Nanobody recognition of the bacterial ribonuclease VapC

An arginine on a helix of VapC marks the site studied here, offering a positive charge beside a glutamate and a patch of nonpolar side chains. The binder is a nanobody. Because all structures are modeled, every effect on binding is a prediction and not a measurement.

Target sequence: MPSTPTEALLDVNVVIASVFADHVNHAVARKFVEGLARFHTTPTIQGGFLRFATRPWKNERKEEQPPRLTMAAALARLREFTSVSGHAFLPDDAPFTNLGLRSMQGHRQWTDAYLLHLARAHGLALVSLESRMSNLDDAAKPVLFVVA

Starting nanobody: QVQLVESGGGSVQAGGSLRLSCAASGNTSSIKQMGWFRQAPGKEREGVAALRTSDGNTYYADSVKGRFTVSLDNAKNTVYLQMNSLKPEDTALYYCAANAGGSGALGFFRGFVDYWGQGTQVTVSA

The two are predicted to dock like this:
């Protein structure tokens, strides 16, 4: 049974859920991150948050919505999140050319595979809301922890 | 969304008292915790006092226990900070803060906050 980590790299979906109080997974994501002694964001994750926050989106009724935030507001929200006690910056220091990946098929899988590799290289768990990226992980020594 | 507006800051001599107010508007029923942070020049922002809205449980930083009291007026959606026996060390910009989730005062004081006010200055002269 994998143990709950005390230190982790956060996938972008966890950051998003933790920051936006009206996110469907806000309560579970926020509670999980609050339980970590240490948690990391990398420029890749921070950039993913900024893109999510500033792009148009569709609500539950499939109606087009304007961006959730301006870029200035999104940067302010990211600054507040990264100022939380226990947050530590993690550089994007693993070259993509060194990824030894299996079963990678789509453009989205590059980011997932990279984050798994980066977490492993730094001795960290990767915490995510998404279980499907487990097929990119090392089955014998996994680093992915899925928040449920 | 929630908006927070602080008032009641000002200047006072050591030993004096001030009462800060923070009016919440918008989706206030979603708020689970409210409280106060402060930031002195050159220092990190720190938690001062917090209140859980469901039961009124309160939490305080050690530096203000016995001197500061946080309270909530549900009818006005307003949280107060009564500051007594003020010291020069209490001089800071005071921020109202709230969250829609979280597990308690420890998370709140770490900075797991969903909504911030703009801040109100408190200055305590010797």
């Amino acid at each position: 049974m994998p143990s709950t980590p005390t230190e982790a790299l956060l996938d972008v979906n966890v950051v998003i859920a933790s920051v936006f109080a009206d996110h469907v997974n806000h309560a579970v994501a926020r509670k999980f991150v609050e339980g970590l002694a240490r948690f990391h964001t990398t420029p890749t994750i921070q950039g993913g948050f900024l893109r999510f926050a500033t792009r148009p989106w569709k609500n539950e009724r499939k109606e087009e919505q304007p961006p959730r935030l301006t870029m200035a507001a999104a940067l302010a929200r990211l600054r507040e999140f990264t100022s939380v006690s226990g947050h530590a910056f993690l550089p994007d220091d693993a070259p993509f050319t060194n990824l030894g990946l299996r079963s990678m098929q789509g453009h989205r899988q590059w980011t997932d595979a990279y984050l798994l590799h980066l977490a492993r290289a730094h001795g960290l768990a990767l915490v995510s809301l998404e279980s499907r990226m487990s097929n990119l992980d090392d089955a014998a020594k996994p680093v992915l922890f899925v928040v449920a | 969304q929630v908006q927070l507006v602080e008032s009641g800051g000002g200047s006072v001599q050591a030993g004096g008292s001030l009462r800060l107010s923070c009016a919440a508007s918008g989706n206030t029923s979603s708020i689970k915790q409210m409280g106060w942070f402060r930031q002195a020049p050159g220092k990190e922002r720190e938690g001062v006092a917090a209140l859980r809205t469901s039961d009124g449980n309160t939490y305080y930083a050690d530096s203000v226990k016995g001197r500061f009291t946080v309270s909530l007026d549900n009818a006005k959606n307003t949280v107060y900070l009564q500051m007594n026996s003020l010291k020069p060390e209490d001089t800071a910009l005071y921020y109202c803060a709230a969250n829609a989730g979280g597990s308690g005062a420890l998370g709140f004081f770490r900075g797991f906050v969903d909504y911030w006010g703009q801040g109100t200055q408190v200055t305590v002269s010797a």

Numbering runs sequentially along each chain, without an antibody scheme. The nanobody engages mainly through its CDR3 loop: Phe112 lies against the target's Arg30, Val33, Glu34, Phe39 and Val84, Asp114 pairs with Arg30, and Arg110 hydrogen-bonds to target backbone. Framework residues Arg45 and Trp116 meet the target's Glu80. Each round alters the working design, the best so far, in CDR3 unless stated otherwise.

1. Computed scoring of G102V+D114H places it far below the starting design, with no reliable pose. Histidine removes the charge Asp114 uses in its salt bridge to the target's Arg30, while valine adds bulk where Gly102 grazes Arg30 and Glu34. Either could be responsible.

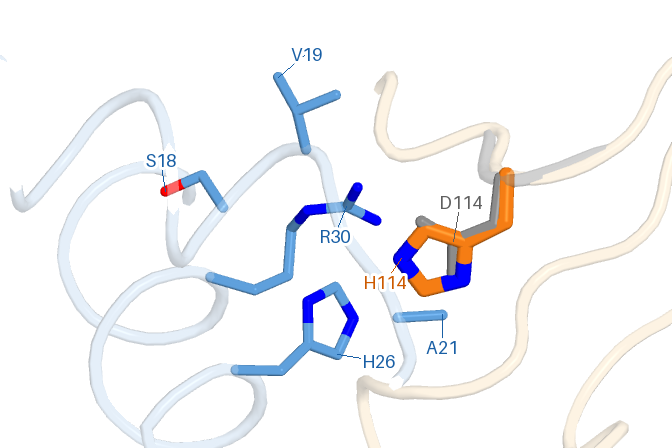
D114H overlaid on the earlier pose near target Ala21, His26 and Arg30, with the old side chain gray, the new one orange and target residues blue. Here and below, any dashes link polar atoms that lie close in one sampled model; only those that persist from model to model count as bonds in the text.

2. Should the binder carry T28I+L106R, its predicted affinity will hold about steady. Neither position 28, in CDR1, nor 106 makes lasting contact before or after. Elsewhere, the Arg45 salt bridge and Trp116 packing with the target's Glu80 disappear at little apparent cost, as does a Ser103 backbone bond to its Glu34. The starting design stays.

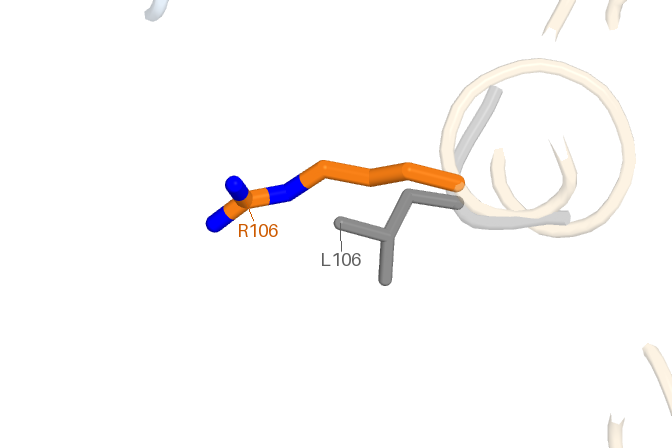
L106R, with no target residue close enough to draw.

3. Predicted affinity class for G101L+G111D: severely compromised. The glycines brush the target's His26 and Val84, respectively, and the variant finds no convincing placement. Larger side chains may crowd the interface or restrict the loop's backbone.

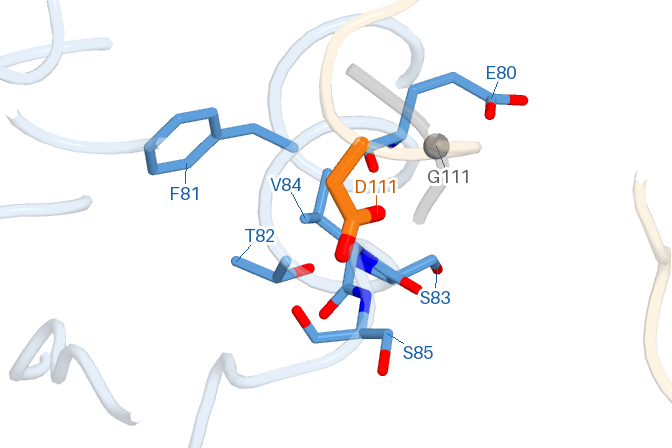
G111D overlaid on the earlier pose near target Glu80, Phe81, Val84 and Ser85.

4. If this binder is edited by G102N+F112H, it is expected to bind much less strongly. Its position becomes uncertain. Histidine is smaller and more polar than Phe112, probably a poor match for the target's Val33, Phe39 and Val84, though the loss of Gly102 may also count.

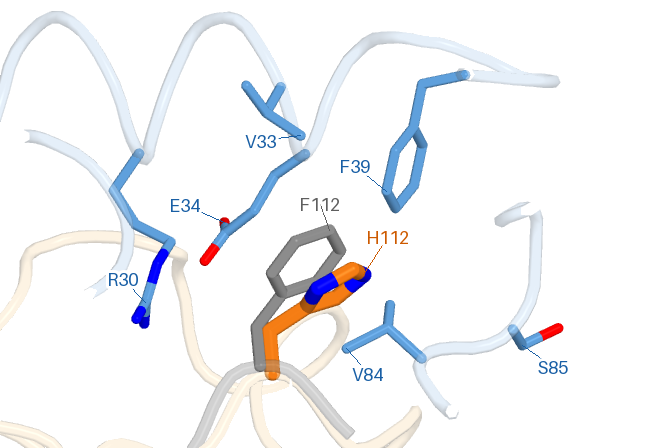
F112H overlaid on the earlier pose near target Val33, Phe39 and Val84.

5. Computed scoring of G101S+G104D places it above the starting design. Ser101 keeps a light touch on the target's His26 and adds one on Arg30; Asp104 now grazes its Glu34. Such faint contacts hardly explain the gain, although replacing glycines may steady the loop. This becomes the working design.

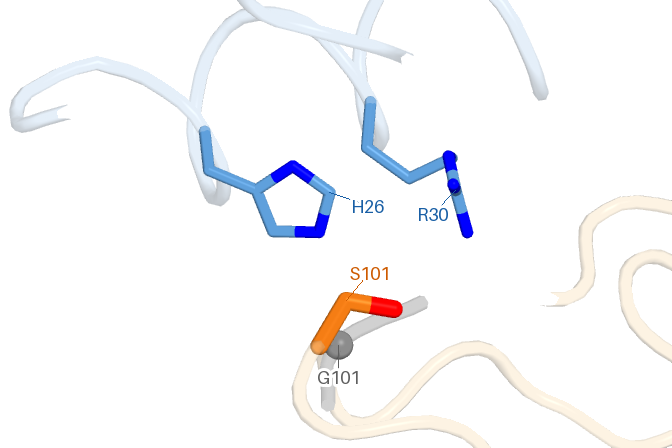
G101S beside target His26 and Arg30.

6. Should the binder carry R52S+F108W, its predicted affinity will rise sharply. Neither position 52, in CDR2, nor 108 holds contact with the target in either form, so any benefit is presumably indirect, perhaps through loop support. Both substitutions carry forward.

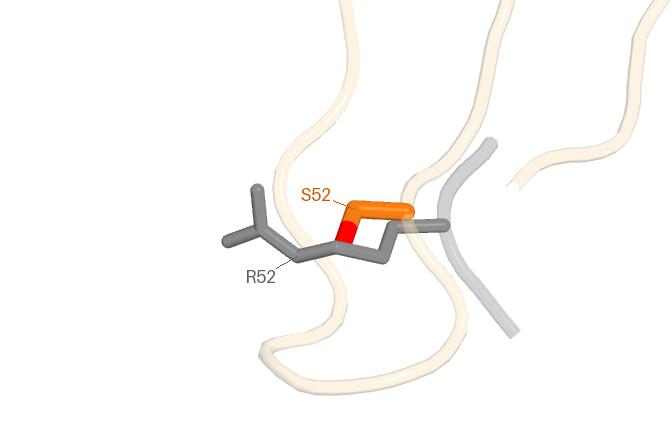
R52S, with no target residue close enough to draw.

7. Predicted affinity class for R110Q+Y115R: severely compromised. Arg110 hydrogen-bonds to the target backbone at Glu34, Leu36 and Ser85. The shorter glutamine keeps only the Glu34 bond and a main-chain link to Ser85. Arg115 gives up tyrosine's packing on the target's Ala21 and approaches its like-charged Arg77. Binder residues Asn99 and Ser103 also lose hydrogen bonds, and new Phe112 packing on the target's Phe81 evidently cannot compensate.

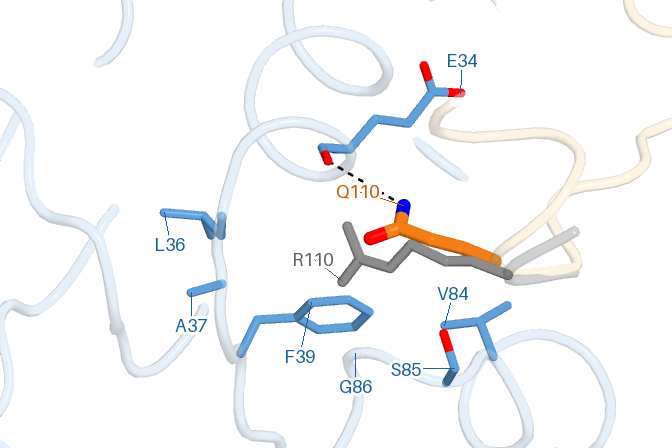
R110Q near target Glu34, Leu36 and Ser85.

8. If this binder is edited by S101R+G102R, it is expected to bind much less strongly. No dependable pose emerges. Ser101 sits lightly against the target's His26, Ala27 and Arg30, where two long cationic side chains plausibly meet both crowding and repulsion.

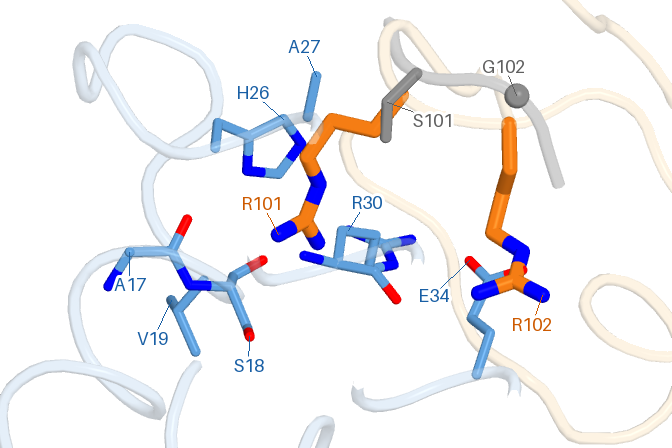
S101R+G102R overlaid on the earlier pose near target His26, Ala27, Arg30 and Glu34.

9. Computed scoring of S103L+R110S places it far below the working design, without a settled pose. Leucine cannot reproduce the Ser103 side-chain bond to the target's Glu34, and serine lacks the reach of Arg110. Their separate costs are unknown.

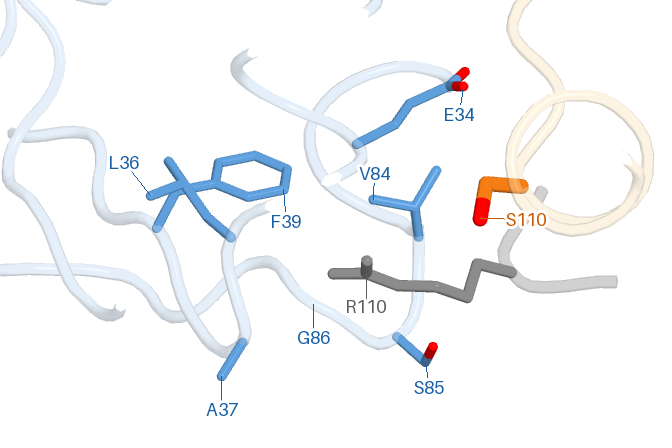
R110S near target Glu34, Leu36 and Ser85.

10. Should the binder carry G107F+V113E, its predicted affinity will fall steeply. Gly107 skims the target's Glu34 and Val113 its Arg30. Glutamate might seem a natural partner for that arginine, yet the variant cannot be placed with confidence. The ring may not fit, or the valine may help support the loop.

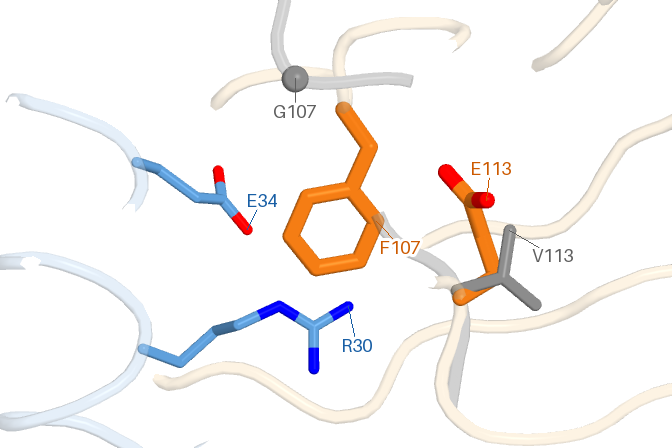
G107F+V113E overlaid on the earlier pose near target Arg30 and Glu34.

11. Predicted affinity class for N99R+R110E: severely compromised. The binding mode is unresolved. Asn99 hydrogen-bonds to the target's Arg30, which would likely repel an arginine. Glutamate at 110 cannot donate the side-chain hydrogen bonds that backbone carbonyls accept from arginine.

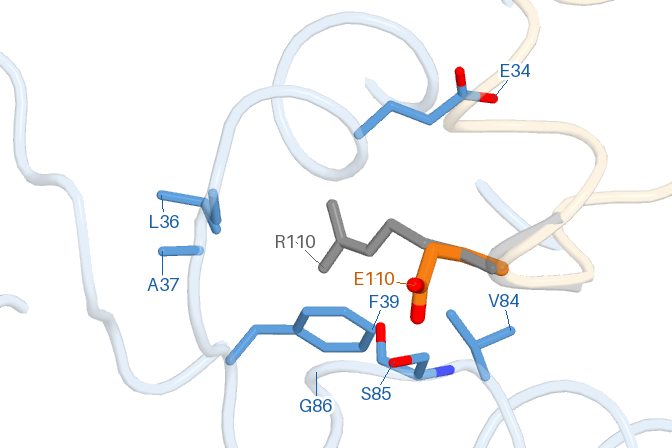
R110E overlaid on the earlier pose near target Glu34, Leu36 and Ser85.

12. If this binder is edited by Q33Y+L106R, it is expected to bind more strongly. Neither position 33, in CDR1, nor 106 makes steady contact before or after. However, Asp104 gains a backbone hydrogen bond to the target's Glu34 while Asn99 releases Arg30, suggesting a loop adjustment. L106R also appears in round 2, but a different partner and background prevent assigning credit. Both substitutions join the working design.

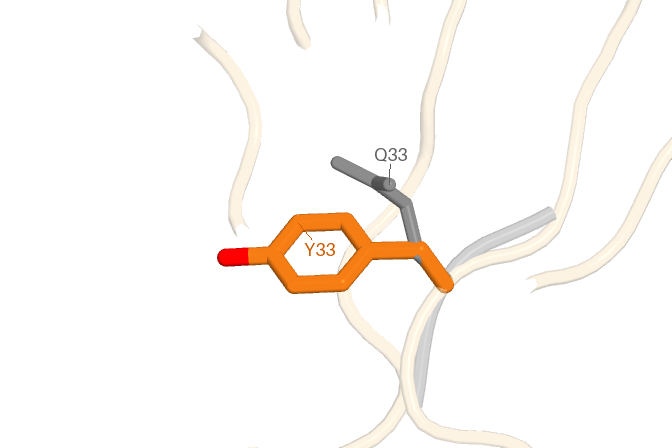
Q33Y, with no target residue close enough to draw.

13. Computed scoring of R110G+F112L places it far below the working design. No trustworthy pose remains. Glycine removes the side chain that grips the target backbone, and leucine offers less surface than phenylalanine to the patch around the target's Phe39.

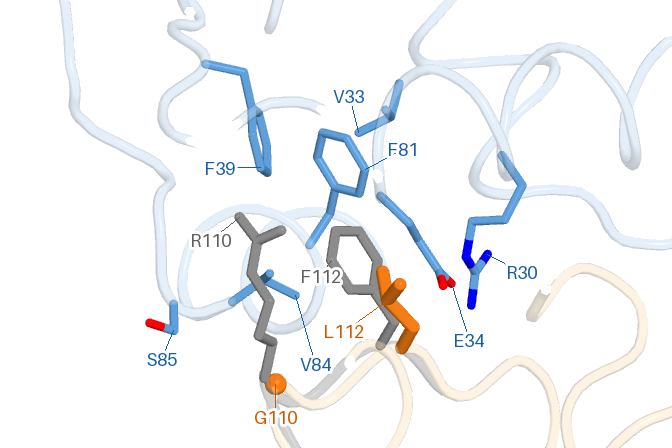
R110G+F112L overlaid on the earlier pose near target Val33, Phe39, Val84 and Ser85.

14. Should the binder carry A100F+D104H, its predicted affinity will fall. Phe100 packs against the target's Ala21, which alanine only brushes, and Ser101 and Ser103 gain hydrogen bonds. His104 loses contact with the target's Glu34, shedding both a charge repulsion and a backbone bond. That bond may matter more than the repulsion, or the new ring may strain the loop.

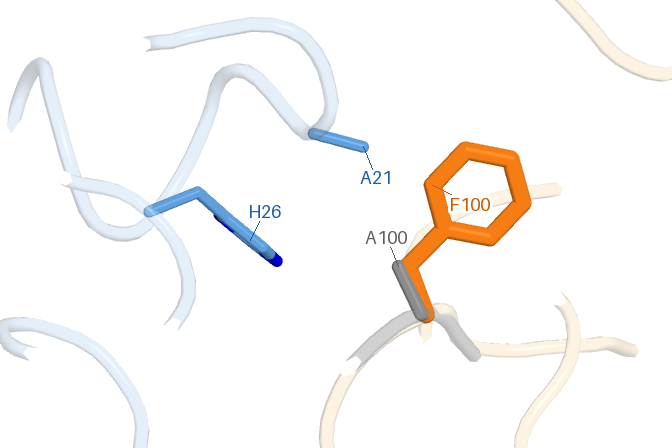
A100F beside target Ala21 and His26.

15. Predicted affinity class for G102F+G111A: severely compromised. The model offers no firm placement. Gly102 lies close to the target helix from Ala27 to Glu34, probably leaving little room for a ring. Even a methyl group at 111, beside the target's Val84, could contribute.

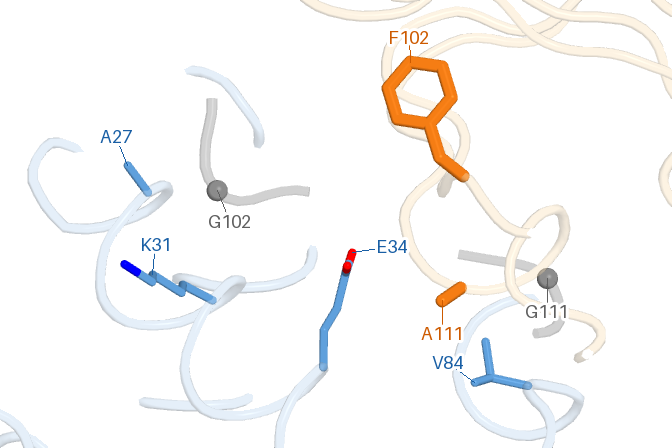
G102F+G111A overlaid on the earlier pose near target Ala27, Lys31, Glu34 and Val84.

16. If this binder is edited by G107R+F112P, it is expected to bind much less strongly. Although arginine could in principle pair with the target's Glu34, which Gly107 grazes, no credible pose results. Proline removes the aromatic packing at 112 and constrains the backbone, a likely liability.

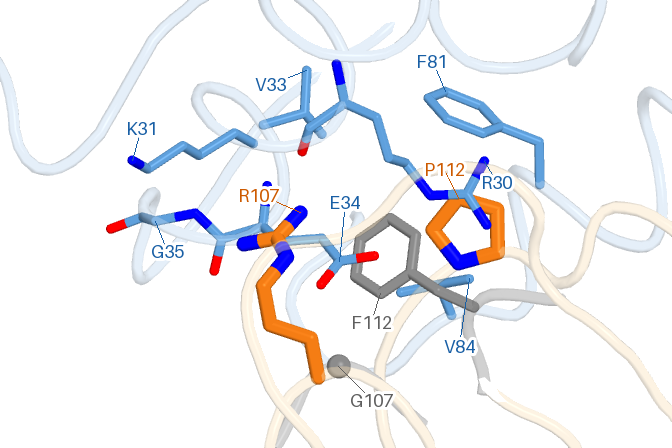
G107R+F112P overlaid on the earlier pose near target Arg30, Val33, Glu34 and Val84.

17. Computed scoring of F112W+D114Y places it far below the working design. Trp112 retains phenylalanine's contacts and adds the target's Phe81. Tyr114 still hydrogen-bonds to the target's His26, but trades the Arg30 salt bridge for packing and leaves Ala21. Binder residues Asp104 and Tyr115 lose contacts too. The missing charge pair is a plausible cause, though the larger rings may also displace the loop.

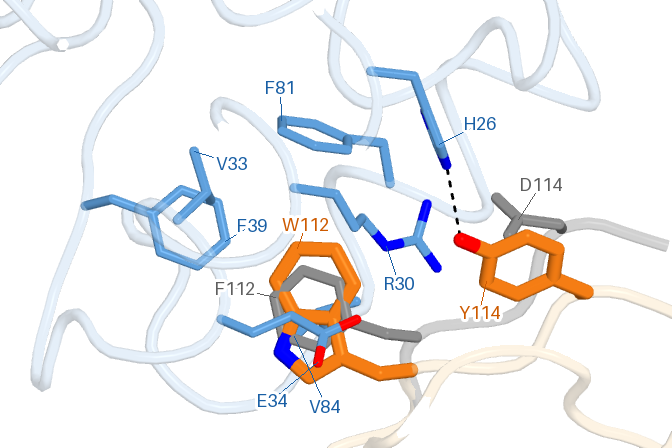
F112W+D114Y near target His26, Arg30, Phe39 and Phe81.

The best design comes from round 12 and carries Q33Y+R52S+G101S+G104D+L106R+F108W. It is predicted to bind far better than the start, with a confidently modeled interface.

Final nanobody: QVQLVESGGGSVQAGGSLRLSCAASGNTSSIKYMGWFRQAPGKEREGVAALSTSDGNTYYADSVKGRFTVSLDNAKNTVYLQMNSLKPEDTALYYCAANASGSDARGWFRGFVDYWGQGTQVTVSA

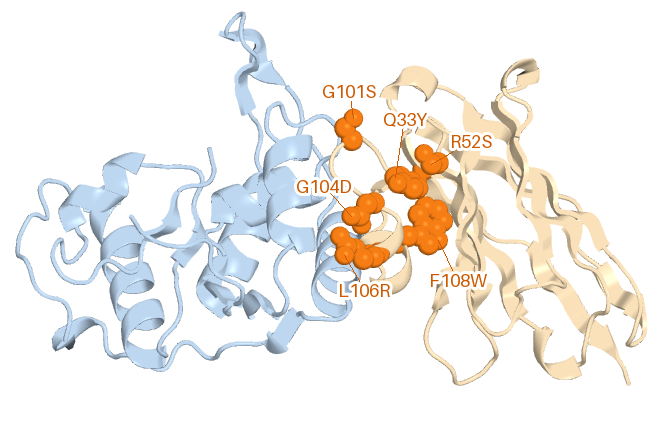
The final complex, with the target pale blue, the binder pale orange and side chains that differ from the start as orange spheres.

The predictions favor keeping three binder residues, although each is only ever changed alongside another position. Arg110 supplies long-reaching donors for the target backbone at Glu34, Leu36 and Ser85. Phe112 supplies a nonpolar ring for the Val33, Phe39 and Val84 patch, and Asp114 a carboxylate for Arg30. Around them, binder Ser103 and the Asp104 backbone bond to the target's Glu34, Tyr115 covers its Ala21, and Trp116 meets its Glu80.

The models also favor a small residue at binder position 101 and glycine at 102, 107 and 111. Bulk at these positions, or positive charge near the target's Arg30, is best avoided. The predicted gains come from substitutions with little or no direct contact, suggesting that this target rewards preserving the central contacts while adjusting the residues that surround them.